The target was an EthD domain-containing protein from a Rhodospirillaceae bacterium. Its site was a mostly helical surface where basic side chains bordered an aromatic patch, and the binder was a nanobody, numbered here sequentially. These structures and outcomes were model predictions, and experiments might show different effects on binding.

Target sequence: MLTLVFCLRRRPELSREEFQRYWRENHGPLMKSNMQAFDARKYQQWHTMGGPDADRIMYSRGGSDDYDGVAVVWWDDLAHFVAATGTDDGRVAGREMYKDELNFIDLENSPIFMTEVGYEATGVGGTDGADGAASL

Starting nanobody, the first working design: EVKLVESGGGLVQPGGSLRLSCAASGSTVRRYDIGWYRQTPGKQRDLVADISVMGFLYYGDSVKGRFTISRDNTKNTVYLQMNSLKPEDTAVYYCYGLDVDDEVYWGQGTQVTVSS

Co-folded model of the target and the binder:
């Protein structure tokens, strides 16, 4: 599986809550409606959590910046991604998604990159149905 | 006002190479689906290659493996490297841009002639 990882920072005029609400309620459904045009296998939004426990983890390695969320999109492999996204339907869908990204994402400061699984381990005693997922 | 200006056309022998350039002003090339059409007299323009706003590449079947499109955001320019040119590639080549509101922008065209 090829994964496209998009680490999102919000536009400065939005709170994190406003960003995450728009992303879930407006952008998410738009992506769902365009998944066939991209021939995308899966789409997930990972929304950054707040609160004392999350903050403790976030600062545990001396870091001071986080993202407001992470979008992940799956294709079978690189060849599938290239073929599917290089279609007329994929181009039309791409413009629609990009136009909506301008509404809430600080694109200049939101890195996007391709990934593949480099290592995988499964915990003992409780992670049913998390096939291939690490406890991170 | 968005303006697209092509350059790099000319006369070349079969099997030769040319590199077309499309310089943009008035907006950045990364905000467009941007690329190249070509037209022979009496025919409609055919899509040769483009780069979408999402970074996706398209090539027409007749040019796959011979032509390469690329984008240089620092120069606000798109390139079409044309290798292994054939007489059938003879046409006027147009740079085009398609923004997120579906507004279309065309360059003036540059002639490519492949002849022995």
């Amino acid at each position: 599986m090829l994964t496209l990882v998009f680490c999102l920072r919000r536009r400065p005029e939005l709170s994190r809550e406003e960003f995450q609400r728009y992303w879930r309620e407006n952008h998410g459904p738009l992506m769902k409606s365009n998944m066939q045009a991209f021939d995308a296998r899966k789409y997930q939004q990972w929304h950054t959590m707040g609160g004392p426990d999350a903050d403790r983890i976030m600062y545990s390695r001396g870091g001071s910046d986080d993202y407001d969320g992470v979008a992940v999109v799956w294709w079978d492999d690189l060849a599938h991604f290239v073929a599917a996204t290089g279609t007329d339907d994929g181009r039309v869908a791409g413009r629609e998604m990009y136009k909506d990204e301008l509404n809430f994402i600080d694109l200049e400061n939101s890195p996007i990159f391709m990934t593949e699984v480099g290592y995988e381990a499964t915990g003992v005693g409780g992670t049913d149905g998390a096939d291939g997922a690490a406890s991170l | 006002e968005v303006k697209l200006v092509e350059s790099g056309g000319g006369l070349v022998q079969p099997g030769g190479s040319l590199r077309l350039s499309c310089a943009a002003s008035g907006s950045t090339v990364r905000r467009y689906d941007i690329g190249w059409y070509r037209q022979t007299p009496g025919k409609q323009r055919d899509l040769v290659a483009d780069i979408s706003v999402m970074g996706f590449l398209y090539y027409g079947d007749s040019v796959k493996g011979r032509f390469t499109i690329s984008r240089d955001n620092t120069k606000n320019t798109v390139y079409l490297q044309m290798n292994s040119l054939k007489p059938e590639d003879t046409a006027v080549y147009y740079c085009y841009g398609l923004d997120v509101d579906d507004e279309v922008y065309w360059g003036q065209g540059t002639q490519v002639t492949v002849s022995s």

The first variant had isoleucine in place of Arg30, a CDR1 residue that grazed the target's Tyr98. The replacement was predicted to be tolerated, with no real gain, and was not kept. Isoleucine also only brushed Tyr98, suggesting that this position contributed little in the starting pose.

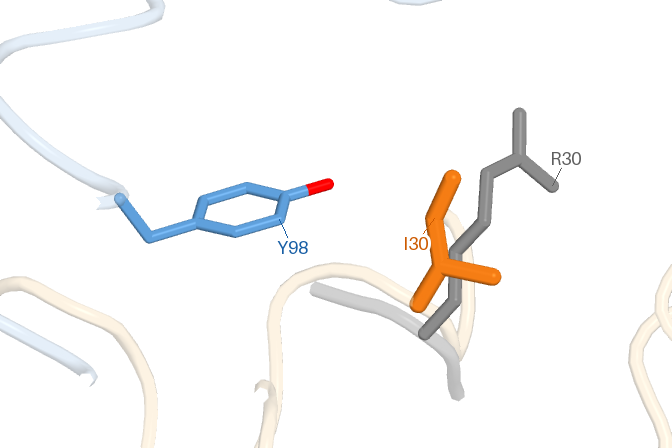
Isoleucine (orange) in place of Arg30 (gray), near the target's Tyr98 (blue). Each close-up shows one of several predicted models, with close polar atoms joined by dashes; the text counts only contacts that most of the models share.

Next came serine in place of both Arg30 and Arg31, which lay lightly against target Tyr98, and tyrosine in place of Met54, which packed on target Gly94 and Tyr98 from CDR2. The combination was predicted to be damaging and was dropped. Ser31 packed on Tyr98, while Tyr54 met the target's Phe38, Thr85 and Gly94. The binder's Phe56 lost Thr85, so the neighboring rings may have competed for room.

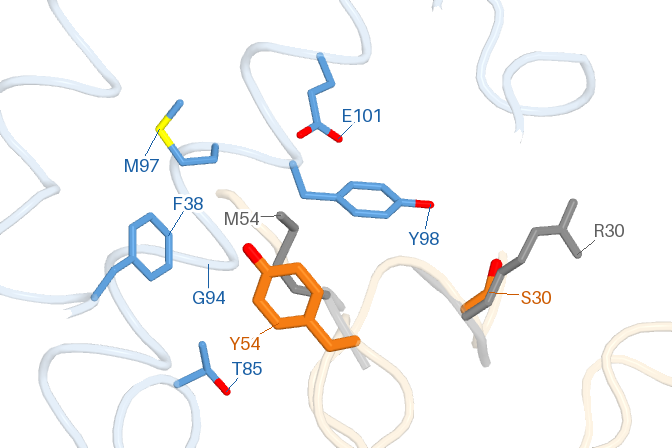
Tyrosine at 54 and serine at 30, with target Phe38, Thr85, Gly94 and Tyr98.

Another variant combined serine in place of Arg31, phenylalanine in place of Val53 and isoleucine in place of Leu57. Val53 had rested on target Arg95 and Tyr98, and Leu57 had skimmed Gly86. Predicted to be tolerated, the set left the working design unchanged. Ser31 and Phe53 packed on Tyr98, but Met54 left it, so contacts seemed to be traded rather than added.

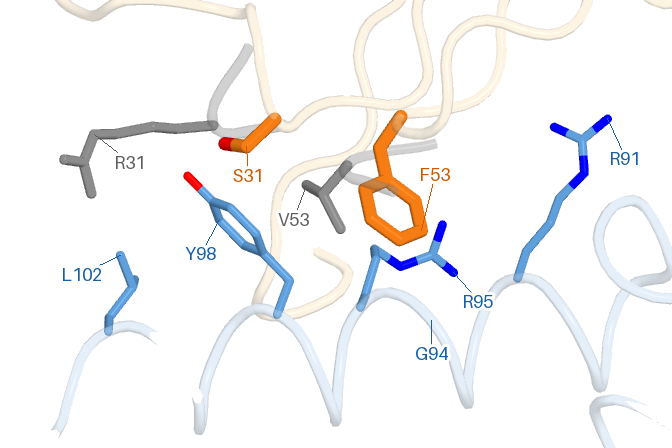
Phenylalanine at 53 and serine at 31, with target Gly94, Arg95 and Tyr98.

In CDR3, glutamate went in place of Asp99, tyrosine in place of Asp101 and tryptophan in place of Asp102. Asp99 had barely reached target Arg95, while Asp101 and Asp102 formed salt bridges with Lys99 and Arg95, respectively. The prediction was severely damaging, and no reliable pose emerged. Exchanging carboxylates for bulky rings probably left those basic residues without partners.

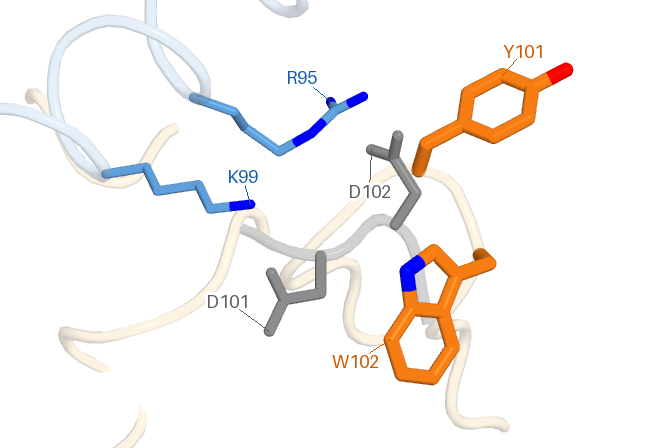
Tyrosine at 101 and tryptophan at 102, laid onto the earlier pose beside target Arg95 and Lys99.

Lysine was then tried in place of Phe56, whose ring packed on the target's Phe38, Phe81 and Thr85. This alone was predicted to be highly damaging, leaving the binder's placement uncertain. A charged amine was presumably costly to bury in such a nonpolar patch.

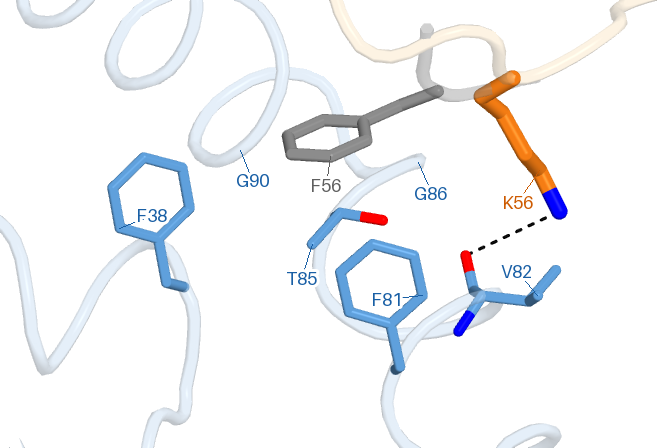
Lysine in place of Phe56, with target Phe38, Phe81 and Thr85.

The following variant carried isoleucine in place of Thr28, histidine in place of Arg31 and proline in place of Val53. Thr28 had no steady contact, Arg31 grazed target Tyr98 and Leu102, and Val53 packed on Arg95 and Tyr98. The trio was predicted to be strongly advantageous and became the working design. His31 packed on Tyr98 and hydrogen-bonded to it, Pro53 also lay against that ring, and Ile28 stayed clear. Proline may have stiffened CDR2, though the contributions could not be separated.

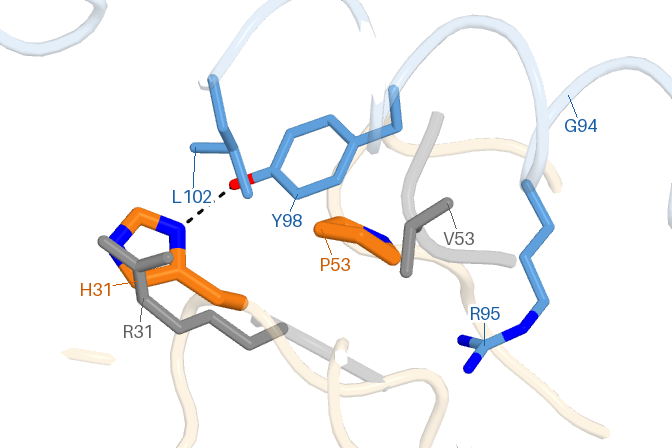
Proline at 53 and histidine at 31, with target Gly94, Arg95, Tyr98 and Leu102.

On this background, tyrosine was tested alone in place of Met54, which still touched target Gly94 and Tyr98. It was predicted to be advantageous and was carried forward. The ring packed among the target's Phe6, Met97, Tyr98, Glu101 and Ile112, with hydrogen bonds to Glu101 and the Tyr98 backbone, while Phe56 gained target Leu4. A hydrophobic pocket with polar partners plausibly suited a phenol. Tyrosine had sat differently in the earlier variant, so its benefit apparently depended on the surrounding residues.

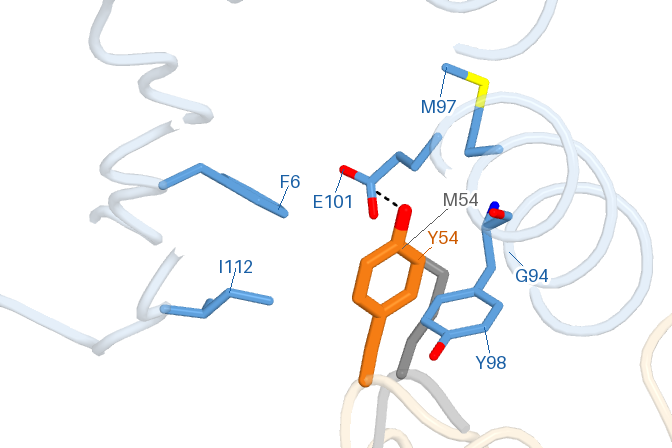
Tyrosine in place of Met54, among target Phe6, Met97, Tyr98, Glu101 and Ile112.

Threonine in place of Val104 altered a CDR3 position with no steady target contact. It was predicted to be tolerated but was not adopted. Threonine likewise stayed off the target, and a hydrogen bond from the binder's Tyr58 to target Asp88 disappeared at no evident cost.

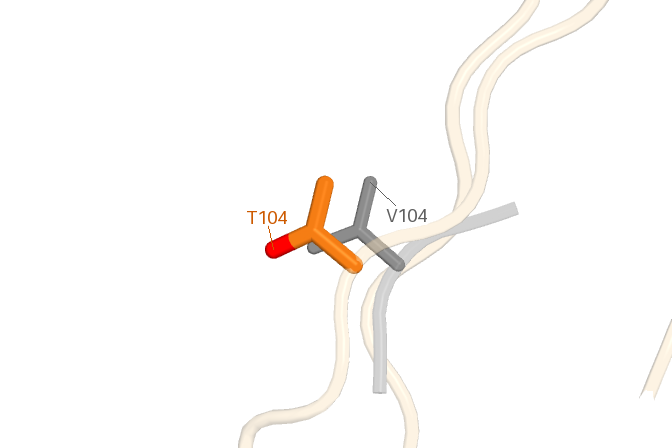
Threonine in place of Val104, with no target residue close enough to draw.

Serine in place of Asp33, aspartate in place of Tyr58 and tryptophan in place of Asp102 came together. Both original aspartates paired with target Arg95, Asp102 also with Lys99, and Tyr58 covered the target's Gly86, Thr87, Asp88 and Arg91. The variant was predicted to be very damaging and gave no dependable pose. Lost salt bridges, lost ring packing and a new charge near Asp88 could each have contributed.

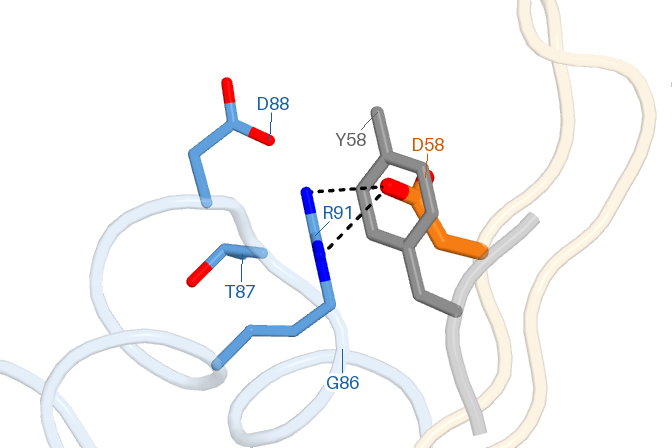
Aspartate in place of Tyr58, with target Gly86, Thr87, Asp88 and Arg91.

Leucine was put in place of Tyr96, by now only just touching target Arg91. The predicted effect was neutral, and tyrosine stayed. Leucine made no lasting contact, suggesting that this position was peripheral.

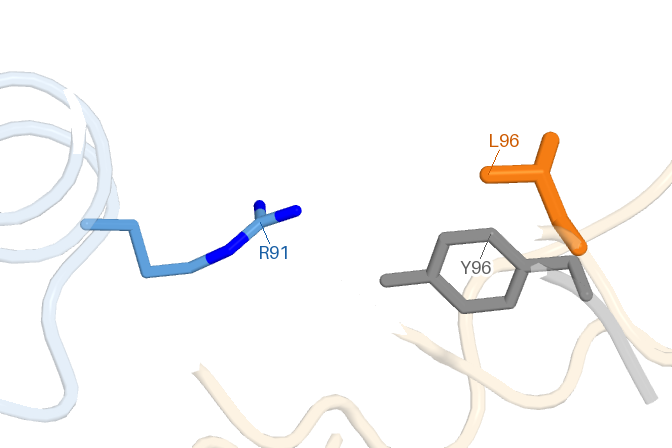
Leucine in place of Tyr96, near target Arg91.

A further variant had threonine in place of Arg30, phenylalanine in place of Asp33 and phenylalanine in place of Leu57. Arg30 now formed a salt bridge with target Glu108, Asp33 formed one with Arg95, and Leu57 brushed Thr85 and Gly86. These replacements were predicted to be severely damaging. Phe33 merely packed on Arg95, Thr30 and Phe57 made no steady contact, and the pose shifted, costing Tyr54 its contact with target Met97. The missing charge pairs may have held the loops in register.

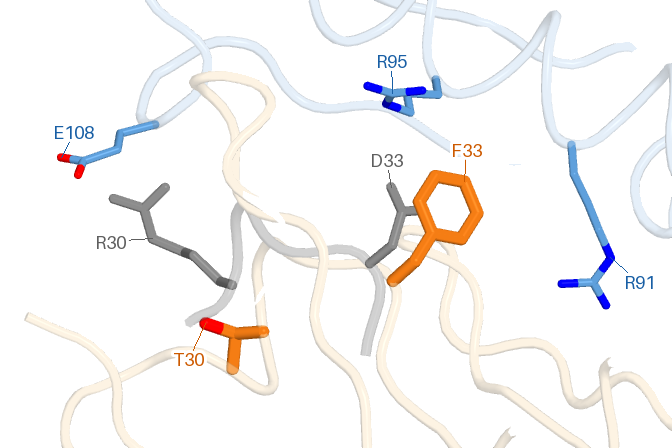
Phenylalanine at 33 and threonine at 30, with target Arg91, Arg95 and Glu108.

Glutamate in place of Asp33, the partner of target Arg95, was combined with asparagine in place of both the pocket-filling Tyr54 and the lightly touching Leu57. A heavily damaging effect was predicted. Glu33 kept the salt bridge and Asn57 still grazed the surface. Asn54 reached target Tyr98 and the Gly94 backbone but not Phe6, Met97, Glu101 or Ile112, making the vacated pocket the likeliest cause.

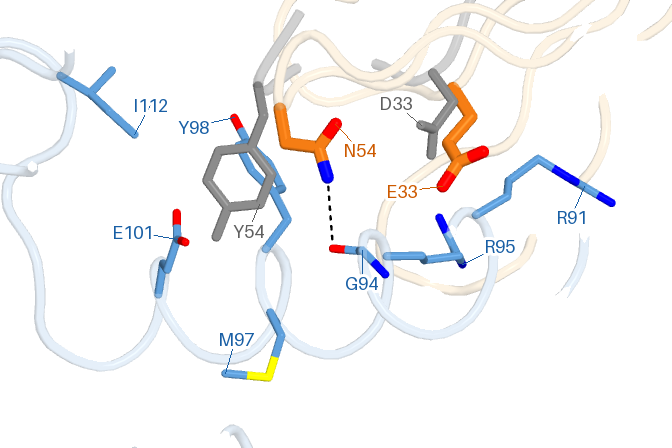
Asparagine at 54 and glutamate at 33, with target Gly94, Arg95, Tyr98 and Glu101.

Then came leucine in place of Tyr32, glutamate in place of Asp50 and asparagine in place of Ser52. Only Asp50 had steadily engaged the target, through packing and a salt bridge with Arg91. Predicted to be advantageous, this variant became the working design. Glu50 retained the bridge, Asn52 grazed target Gly94, and Leu32 made no contact. The binder's Val100 gained target Lys99, while His31 lost Tyr98. These contacts did not clearly explain the gain.

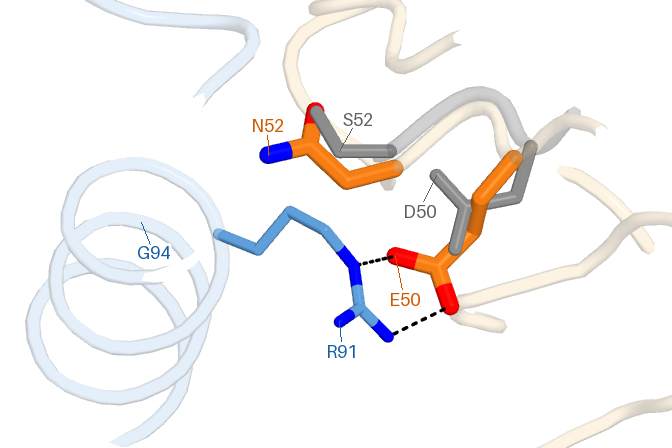
Glutamate at 50 and asparagine at 52, with target Arg91 and Gly94.

Isoleucine in place of Phe56, tryptophan in place of Tyr58 and aspartate in place of Val100 followed. On the target, Phe56 had touched Leu4, Phe81 and Thr85; Tyr58 had touched Gly86, Thr87 and Arg91; and Val100 had touched Tyr98, Lys99 and Leu102. The set was predicted to be damaging and was discarded. Trp58 hydrogen-bonded to Asp88, but Ile56 missed Leu4, Asp100 kept only Leu102, and Tyr54 lost Ile112. Reduced nonpolar packing probably outweighed the new bond.

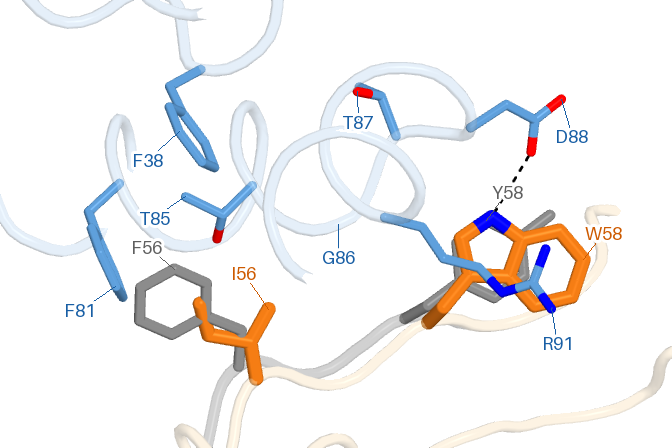
Tryptophan at 58 and isoleucine at 56, with target Phe81, Thr85, Asp88 and Arg91.

Serine in place of Arg30, which paired with target Glu108, was tried with aspartate in place of Glu50 and serine in place of Asn52, which contacted Arg91 and Gly94, respectively. This was predicted to be damaging and was not retained. Asp50 still bridged to Arg91, but Ser30 lost Glu108 and Ser52 lost Gly94. Either the missing salt bridge or the CDR2 reversions could have been responsible.

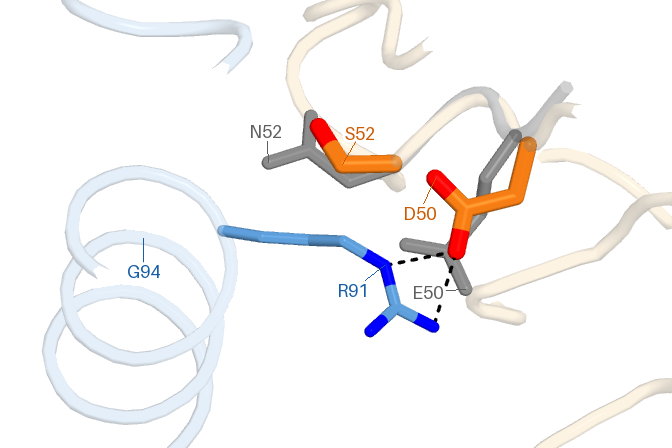
Aspartate at 50 and serine at 52, with target Arg91 and Gly94.

The best design overall carried the replacements Ile28, His31, Leu32, Glu50, Asn52, Pro53 and Tyr54. It was predicted to be far better than the start, with a confidently modelled interface.

Final nanobody: EVKLVESGGGLVQPGGSLRLSCAASGSIVRHLDIGWYRQTPGKQRDLVAEINPYGFLYYGDSVKGRFTISRDNTKNTVYLQMNSLKPEDTAVYYCYGLDVDDEVYWGQGTQVTVSS

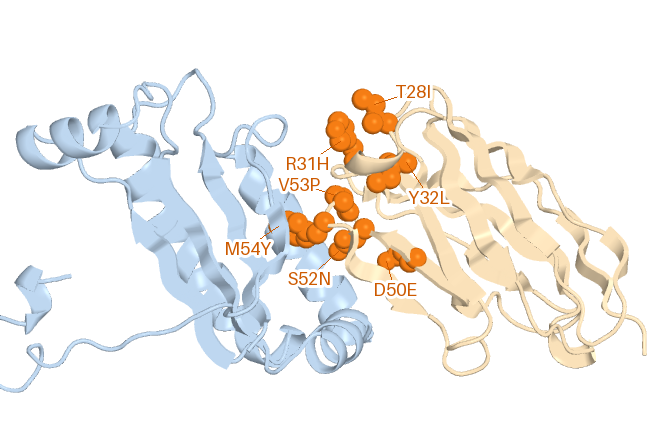
The final complex, with the target pale blue, the binder pale orange and the changed side chains as orange spheres.

For this target, the predictions favored an aromatic core edged by complementary charges. The core comprised the binder's Tyr54, beside Pro53, in the pocket by target Met97, Tyr98 and Glu101, and Phe56 against target Leu4, Phe81 and Thr85. The binder's Tyr58 and Val100 added packing on either side. Acidic side chains at binder positions 33, 50 and 102 met target Arg95, Arg91 and Lys99, while Arg30 reached target Glu108. The predictions argued against lysine at 56 and, less directly because the replacements were grouped, against a small polar residue at 54 or removing the acids facing Arg95. Positions 96 and 104 appeared to leave room for variation.